Interviewer: A glutamine on one of the target's helices has several nanobody residues gathered around it. What are these proteins?

The target, a TIGR03086 family protein from an Acidimicrobiia bacterium: MDFAEMIERAAAHAEDVVKGIGPSQLDLPTPCKDWDVRALGNHLTGFLAFSAGAARRSEPEGGRDAPDFAGSDNWSEMFSEMASDLAAAWKADGALEGQTQFGEDLMDATAAASVTIEELVIHAWDLASATGQQYQADDDLTHVALQVVTGGQATENDRYGPPQHIDEDAPIFHKTLAMSGRAPDWKHLGPLTQGHD

The starting nanobody: QVKLEESGGGSVQAGGSLRLSCAASGHDILMYIVGWFRQVPGKEREGVARINPLLNKTWYADSVRDRFTISQDNAKNTVYLQMNSLKLEDTAIYYCTLADPASIKYLDEYDVWGQGTQVTVSS

Designer: That is the target's Gln147, numbering each chain sequentially rather than by an antibody scheme. The binder's Leu30, Tyr32 and Asn52 all hydrogen-bond to it. Structures and binding changes here are all computed, not measured. Each variant is compared with the template, the best design so far.

Interviewer: What do Met31Leu, Leu55Thr and Ala102Val do to the binder?

Designer: They bring a large predicted loss. In the template, Met31 in CDR1 touches the target's Met1 and His143, Leu55 in CDR2 its Ala111 and Val148, and Ala102 in CDR3 its Lys175. The variant cannot be placed reliably, so its contacts are unknown.

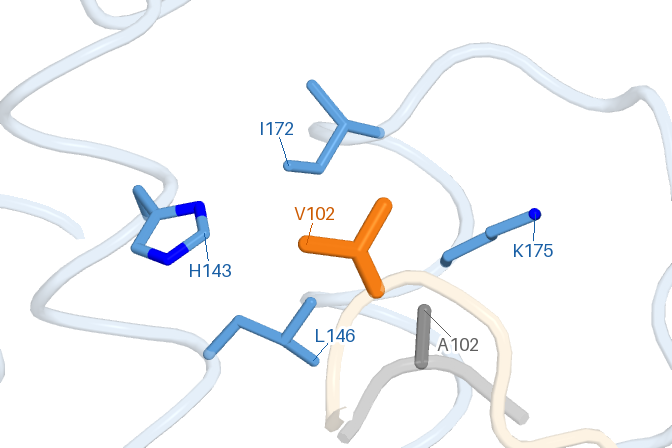
Ala102Val near the target's Leu146 and Lys175, with the old side chain gray, the new one orange and target residues blue. In every panel, a dashed line is a polar contact in that particular model; a bond that most other predictions lack is treated as absent in the text.

Interviewer: And Leu54Thr, Leu55Thr and Ile104Val?

Designer: A large predicted loss, with an uncertain pose. Leu54 normally rests against the target's Phe3, Ser114, Val144 and Gln147, while Ile104 only grazes its Met179. Two small, polar threonines may cover the hydrophobic patch beneath CDR2 poorly.

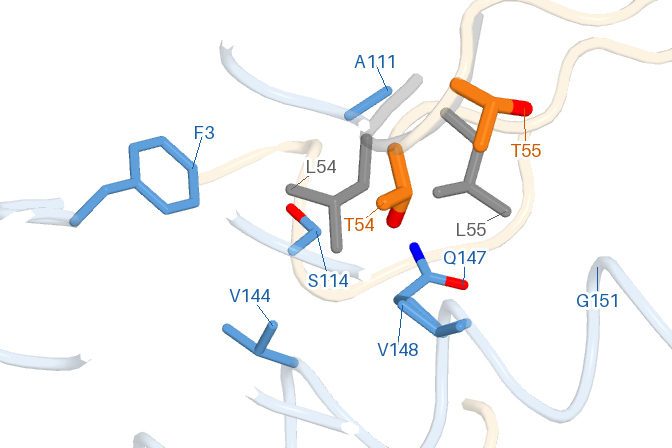
Leu54Thr and Leu55Thr laid onto the template's pose, near the target's Val144 and Val148.

Interviewer: What about Pro53Leu, in CDR2?

Designer: The prediction is a loss. Proline brushes the target's Gln147, whereas leucine finds no stable partner. The binder's Leu30 loses its contacts, although Met31 picks up the backbone hydrogen bond to Gln147. Proline's rigidity may help arrange these loops.

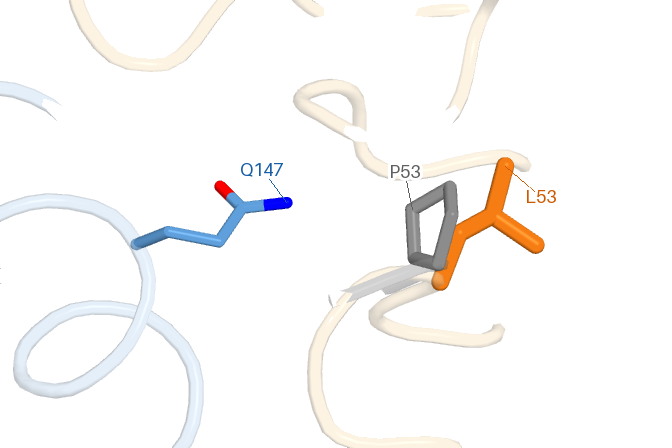
Pro53Leu beside the target's Gln147.

Interviewer: Ile33Met, in CDR1?

Designer: Predicted binding is essentially unchanged. Both hydrophobic side chains lie against the target's Thr150, and the template keeps isoleucine.

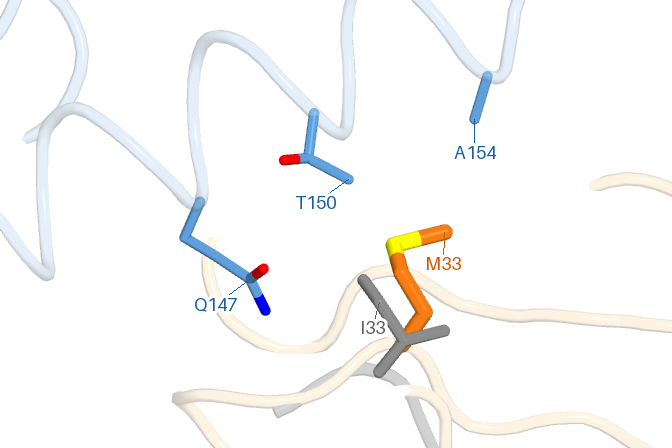
Ile33Met beside the target's Thr150.

Interviewer: What happens with Tyr32Trp?

Designer: It gives a predicted gain and becomes the template. Position 32 keeps its backbone hydrogen bond to the target's Gln147. The binder's Asn52 adds a hydrogen bond to Gln147, while Asn56 loses one to the target's Asp108. The larger ring makes no new contact, so any benefit is probably indirect.

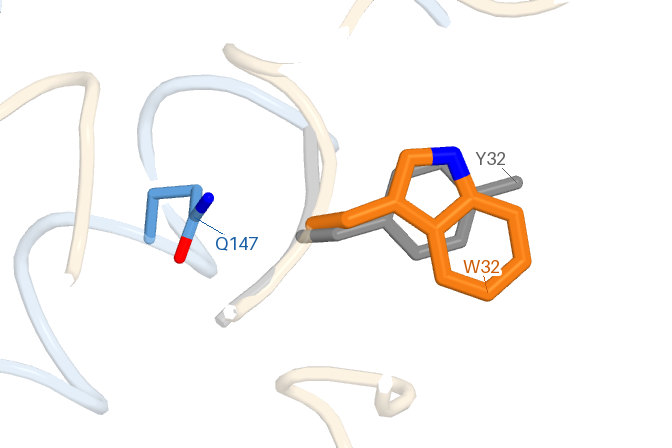
Tyr32Trp near the target's Gln147.

Interviewer: Leu55Glu, Ala102Lys and Tyr106His?

Designer: Together they cause a large predicted loss and leave no dependable pose. Glutamate brings charge to a hydrophobic contact, and lysine replaces an alanine lying against the target's Leu146 and positively charged Lys175. Either could hurt. Tyr106, in CDR3, has no stable contact to lose in this template.

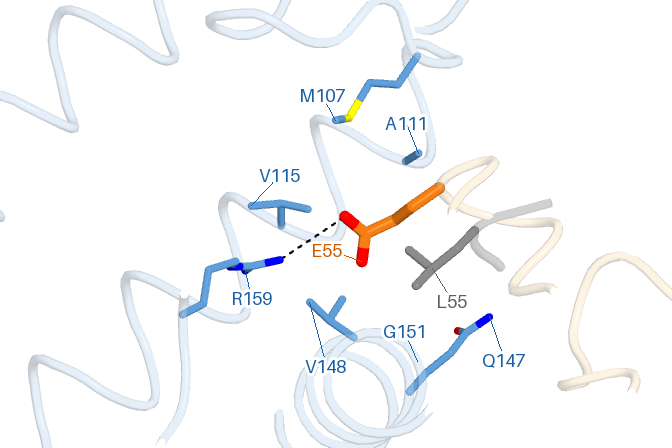
Leu55Glu near the target's Ala111 and Val148.

Interviewer: How about Leu54Ile, Ala102Ser and Ile104Gln?

Designer: A predicted gain, and all three enter the template. Ile54 keeps the target's Val144 and Gln147 but gives up Phe3 and Ser114. Ser102 retains alanine's contacts, and also hydrogen-bonds to Lys175. Gln104 reaches the target's Pro163 and bonds to the backbone of Gln164. Meanwhile, the binder's Leu55 trades Ala111 for Gly151, and Asn56 regains Asp108. The new polar contacts plausibly help, but this variant cannot apportion credit.

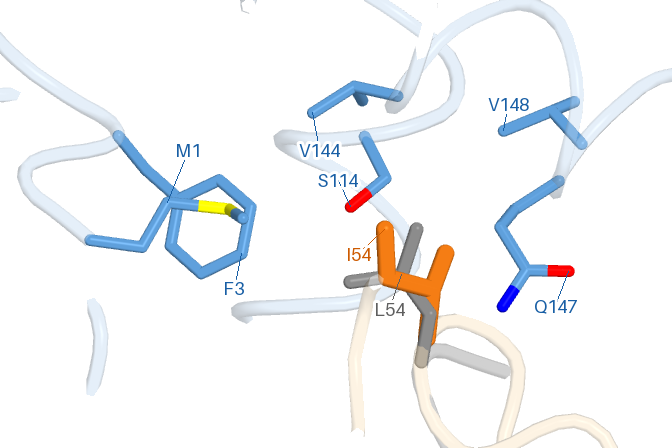
Leu54Ile near the target's Val144 and Gln147.

Interviewer: Trp32Ser, Asn52Gly and Tyr106Trp?

Designer: The predicted loss is large, and the binder shifts. Positions 32 and 52 lose their hydrogen bonds to the target's Gln147, as does Leu30. Tyr106 touches only the target's Thr150 in the current template, while tryptophan also reaches Gln153, Ala154 and Met179. That wider contact apparently cannot offset the disruption around Gln147.

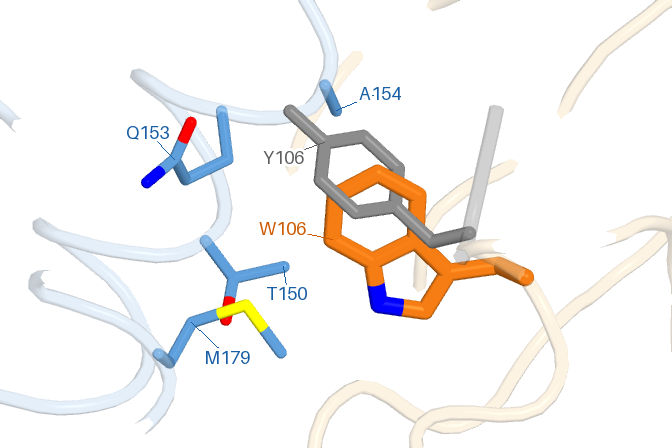
Tyr106Trp near the target's Thr150, Gln153, Ala154 and Met179, with the old binder laid onto the new pose.

Interviewer: What of Leu30Asp, Met31Phe and Ser103Leu?

Designer: They produce a large predicted loss, with no trustworthy placement. Leu30 and Met31 both lean on the target's Met1, which may suit neither a charge nor a rigid ring. Ser103 only skims the target's Glu168 and Met179.

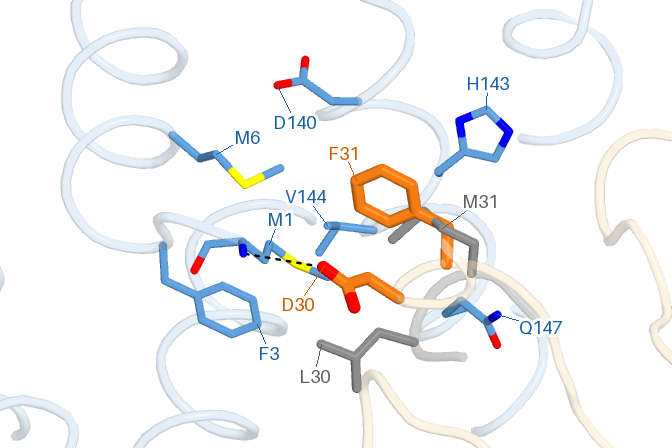
Met31Phe and Leu30Asp near the target's Met1 and His143.

Interviewer: And Pro101Phe, in CDR3?

Designer: This mutation alone causes a large predicted loss, and the pose becomes uncertain. Proline nestles against the target's Leu146, Gln147 and Thr150, with a backbone hydrogen bond to Thr150. Phenylalanine probably crowds that space and removes a constraint on the loop.

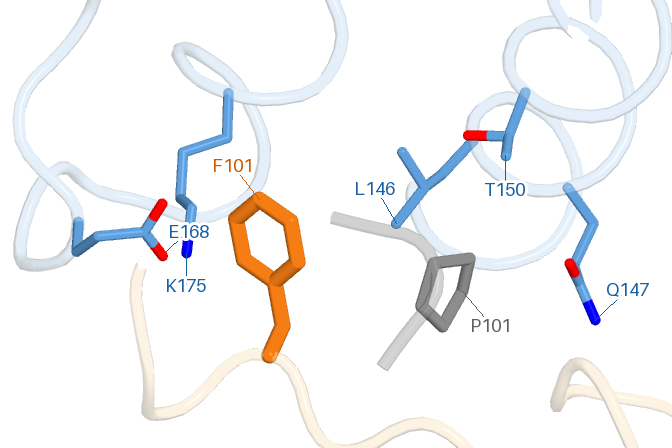
Pro101Phe laid onto the template's pose, near the target's Leu146, Gln147 and Thr150.

Interviewer: Ile29Pro, Ser103Trp and Tyr106Ile?

Designer: Predicted binding suffers a large loss, without a reliable pose to inspect. Ile29 only brushes the target's Gln147, Ser103 is similarly peripheral, and Tyr106 meets its Thr150. Proline might distort CDR1, or tryptophan crowd CDR3, but the cause is unresolved.

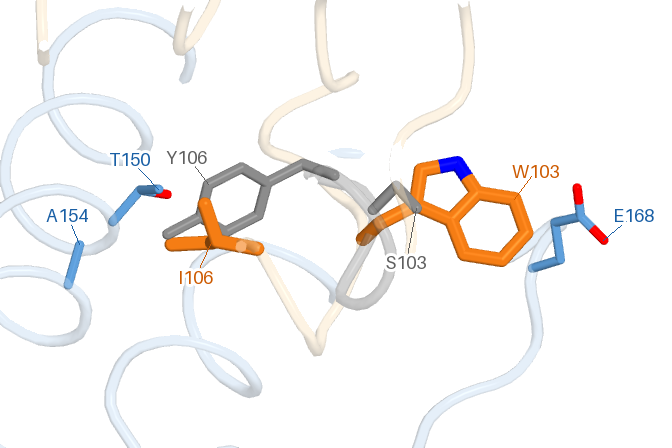
Tyr106Ile and Ser103Trp near the target's Thr150 and Glu168.

Interviewer: What about Asp28Gly, Met31Pro and Ser102Lys?

Designer: A large predicted loss, with the binder's position in doubt. Asp28 hardly meets the target's Met1, but Met31 contacts both Met1 and His143. Proline could bend CDR1, while lysine would replace serine's hydrogen bond to the target's Lys175 with possible repulsion.

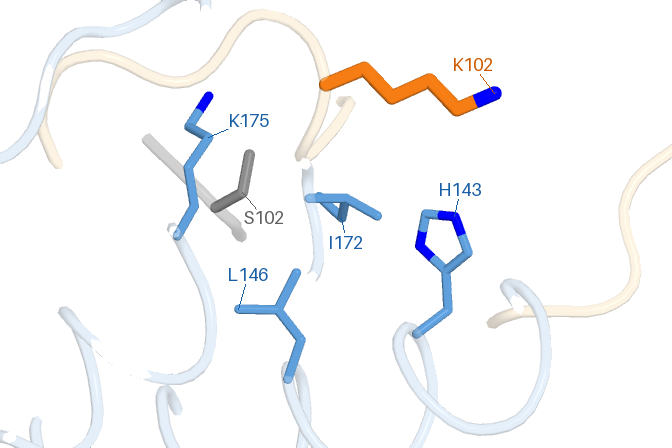
Ser102Lys laid onto the template's pose, near the target's Leu146 and Lys175.

Interviewer: Leu55Trp, Asn56His and Tyr106Thr?

Designer: The result is a large predicted loss. Trp55 adds the target's Val115 to leucine's contacts, and His56 presses against its Asp108 while keeping the hydrogen bond. However, Thr106 loses the target's Thr150, and Pro101 stops packing there. CDR2 may be adding contact at the expense of CDR3.

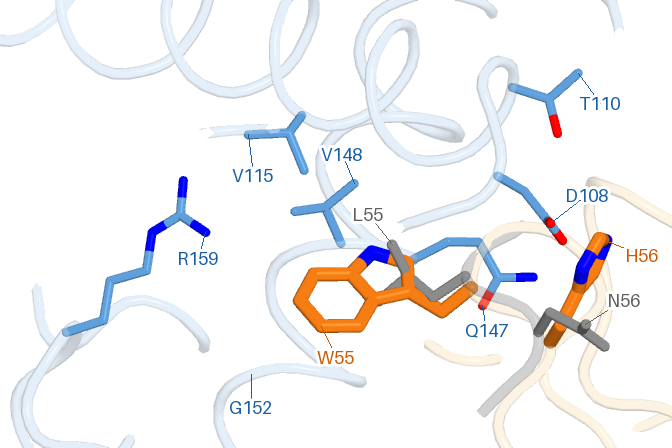
Leu55Trp and Asn56His near the target's Asp108, Val115 and Val148.

Interviewer: Met31Phe, Ile54Leu and Ser102Val?

Designer: These give a large predicted loss and no credible pose. Valine lacks the hydroxyl to bond with the target's Lys175, and phenylalanine may fit poorly by its Met1 and His143. Leu54 is compatible with earlier templates, making it a weaker suspect.

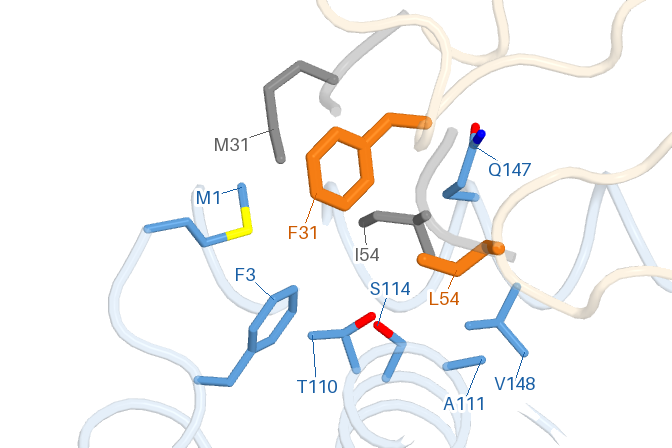
Ile54Leu and Met31Phe near the target's Met1, Phe3 and Gln147.

Interviewer: And Leu55Tyr by itself?

Designer: A large loss is predicted. Tyrosine keeps the target's Val148 and Gly151 and adds Val115, and the binder's Asn52 gains packing against Gln147. These contacts don't explain the result, though the tryptophan variant also fares badly, suggesting that aromatic bulk is unsuitable here.

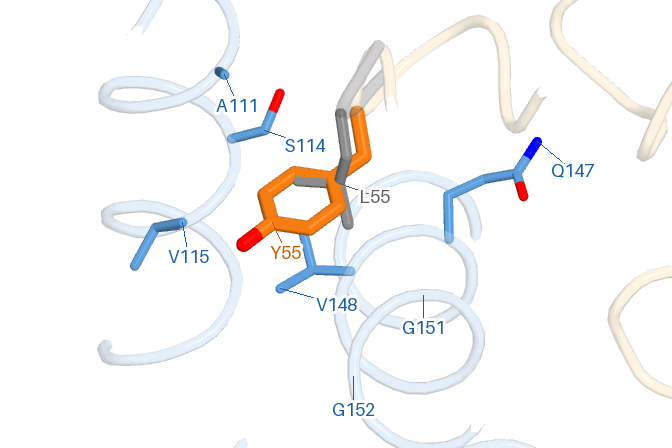
Leu55Tyr near the target's Val115, Val148 and Gly151.

Interviewer: Asp28Glu, Ile54His and Tyr106Val?

Designer: They amount to a large predicted loss, with an unresolved pose. Position 28 is marginal, but histidine puts a polar ring where isoleucine meets the target's Val144, and valine may be too short to reach its Thr150. Their effects cannot be separated.

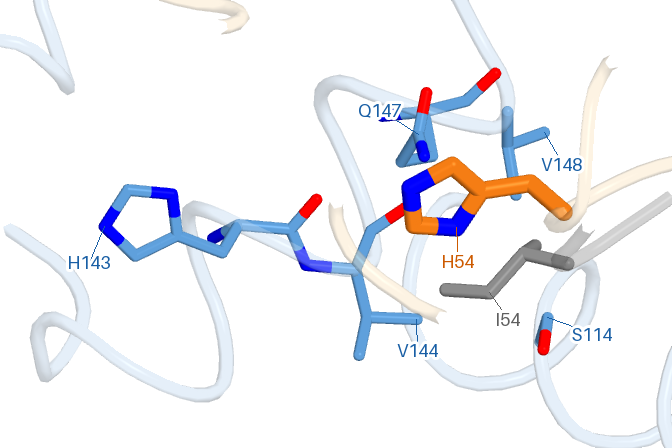
Ile54His laid onto the template's pose, near the target's Val144 and Gln147.

Interviewer: What does Gln104Gly do?

Designer: It yields a predicted loss. Glycine gives up the target's Pro163 and Gln164 and merely grazes Met179. The hydrogen bonds from the binder's Pro101 to Thr150 and Ser102 to Lys175 also disappear, suggesting that glutamine steadies CDR3 as a whole.

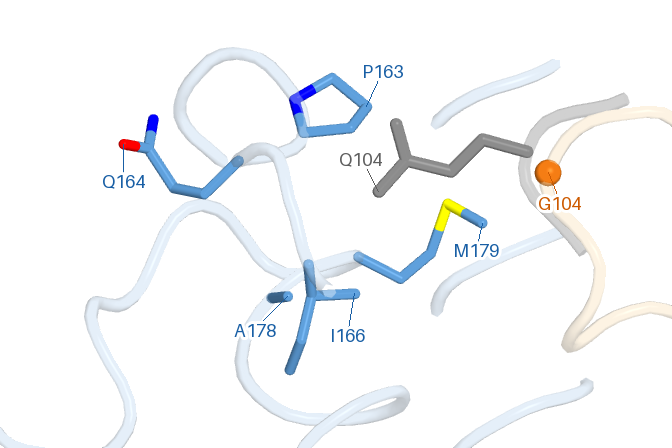
Gln104Gly near the target's Pro163, Gln164 and Met179.

Interviewer: Which design is best overall?

Designer: The one carrying Tyr32Trp, Leu54Ile, Ala102Ser and Ile104Gln. It shows a large predicted gain over the start, with a confidently modelled interface.

Its sequence: QVKLEESGGGSVQAGGSLRLSCAASGHDILMWIVGWFRQVPGKEREGVARINPILNKTWYADSVRDRFTISQDNAKNTVYLQMNSLKLEDTAIYYCTLADPSSQKYLDEYDVWGQGTQVTVSS

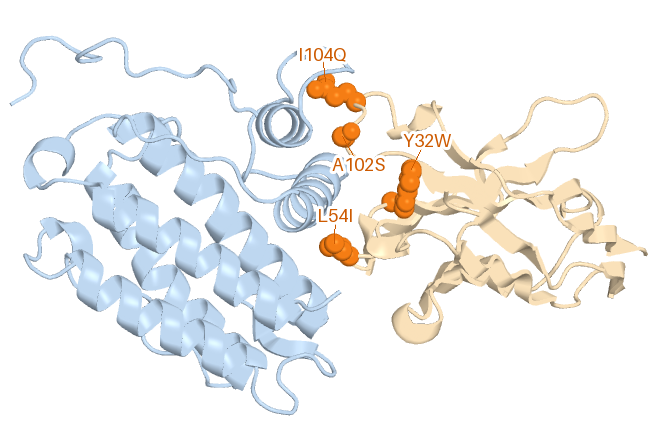
The final complex, with the target pale blue, the binder pale orange and side chains that differ from the start as orange spheres.

Interviewer: So what does this target want from a binder?

Designer: The predictions favor surrounding the target's Gln147 with hydrogen bonds from Asn52 and the backbones of Leu30 and Trp32, with Met31 alongside and proline at 53. They favor aliphatic side chains at binder positions 54 and 55, over the target's Val144 and Val148, and Asn56 facing its Asp108. In CDR3, they favor compact Pro101 and aromatic Tyr106 against the target's Thr150, a small polar residue at 102 for Lys175, and glutamine at 104 to reach the backbone of Gln164.

The clearest things to avoid are tyrosine at 55, phenylalanine at 101, leucine at 53 and glycine at 104. Polar residues at 54 or 55, lysine or valine at 102, and replacements for Met31 also look unfavorable, though that evidence comes only from combined mutations.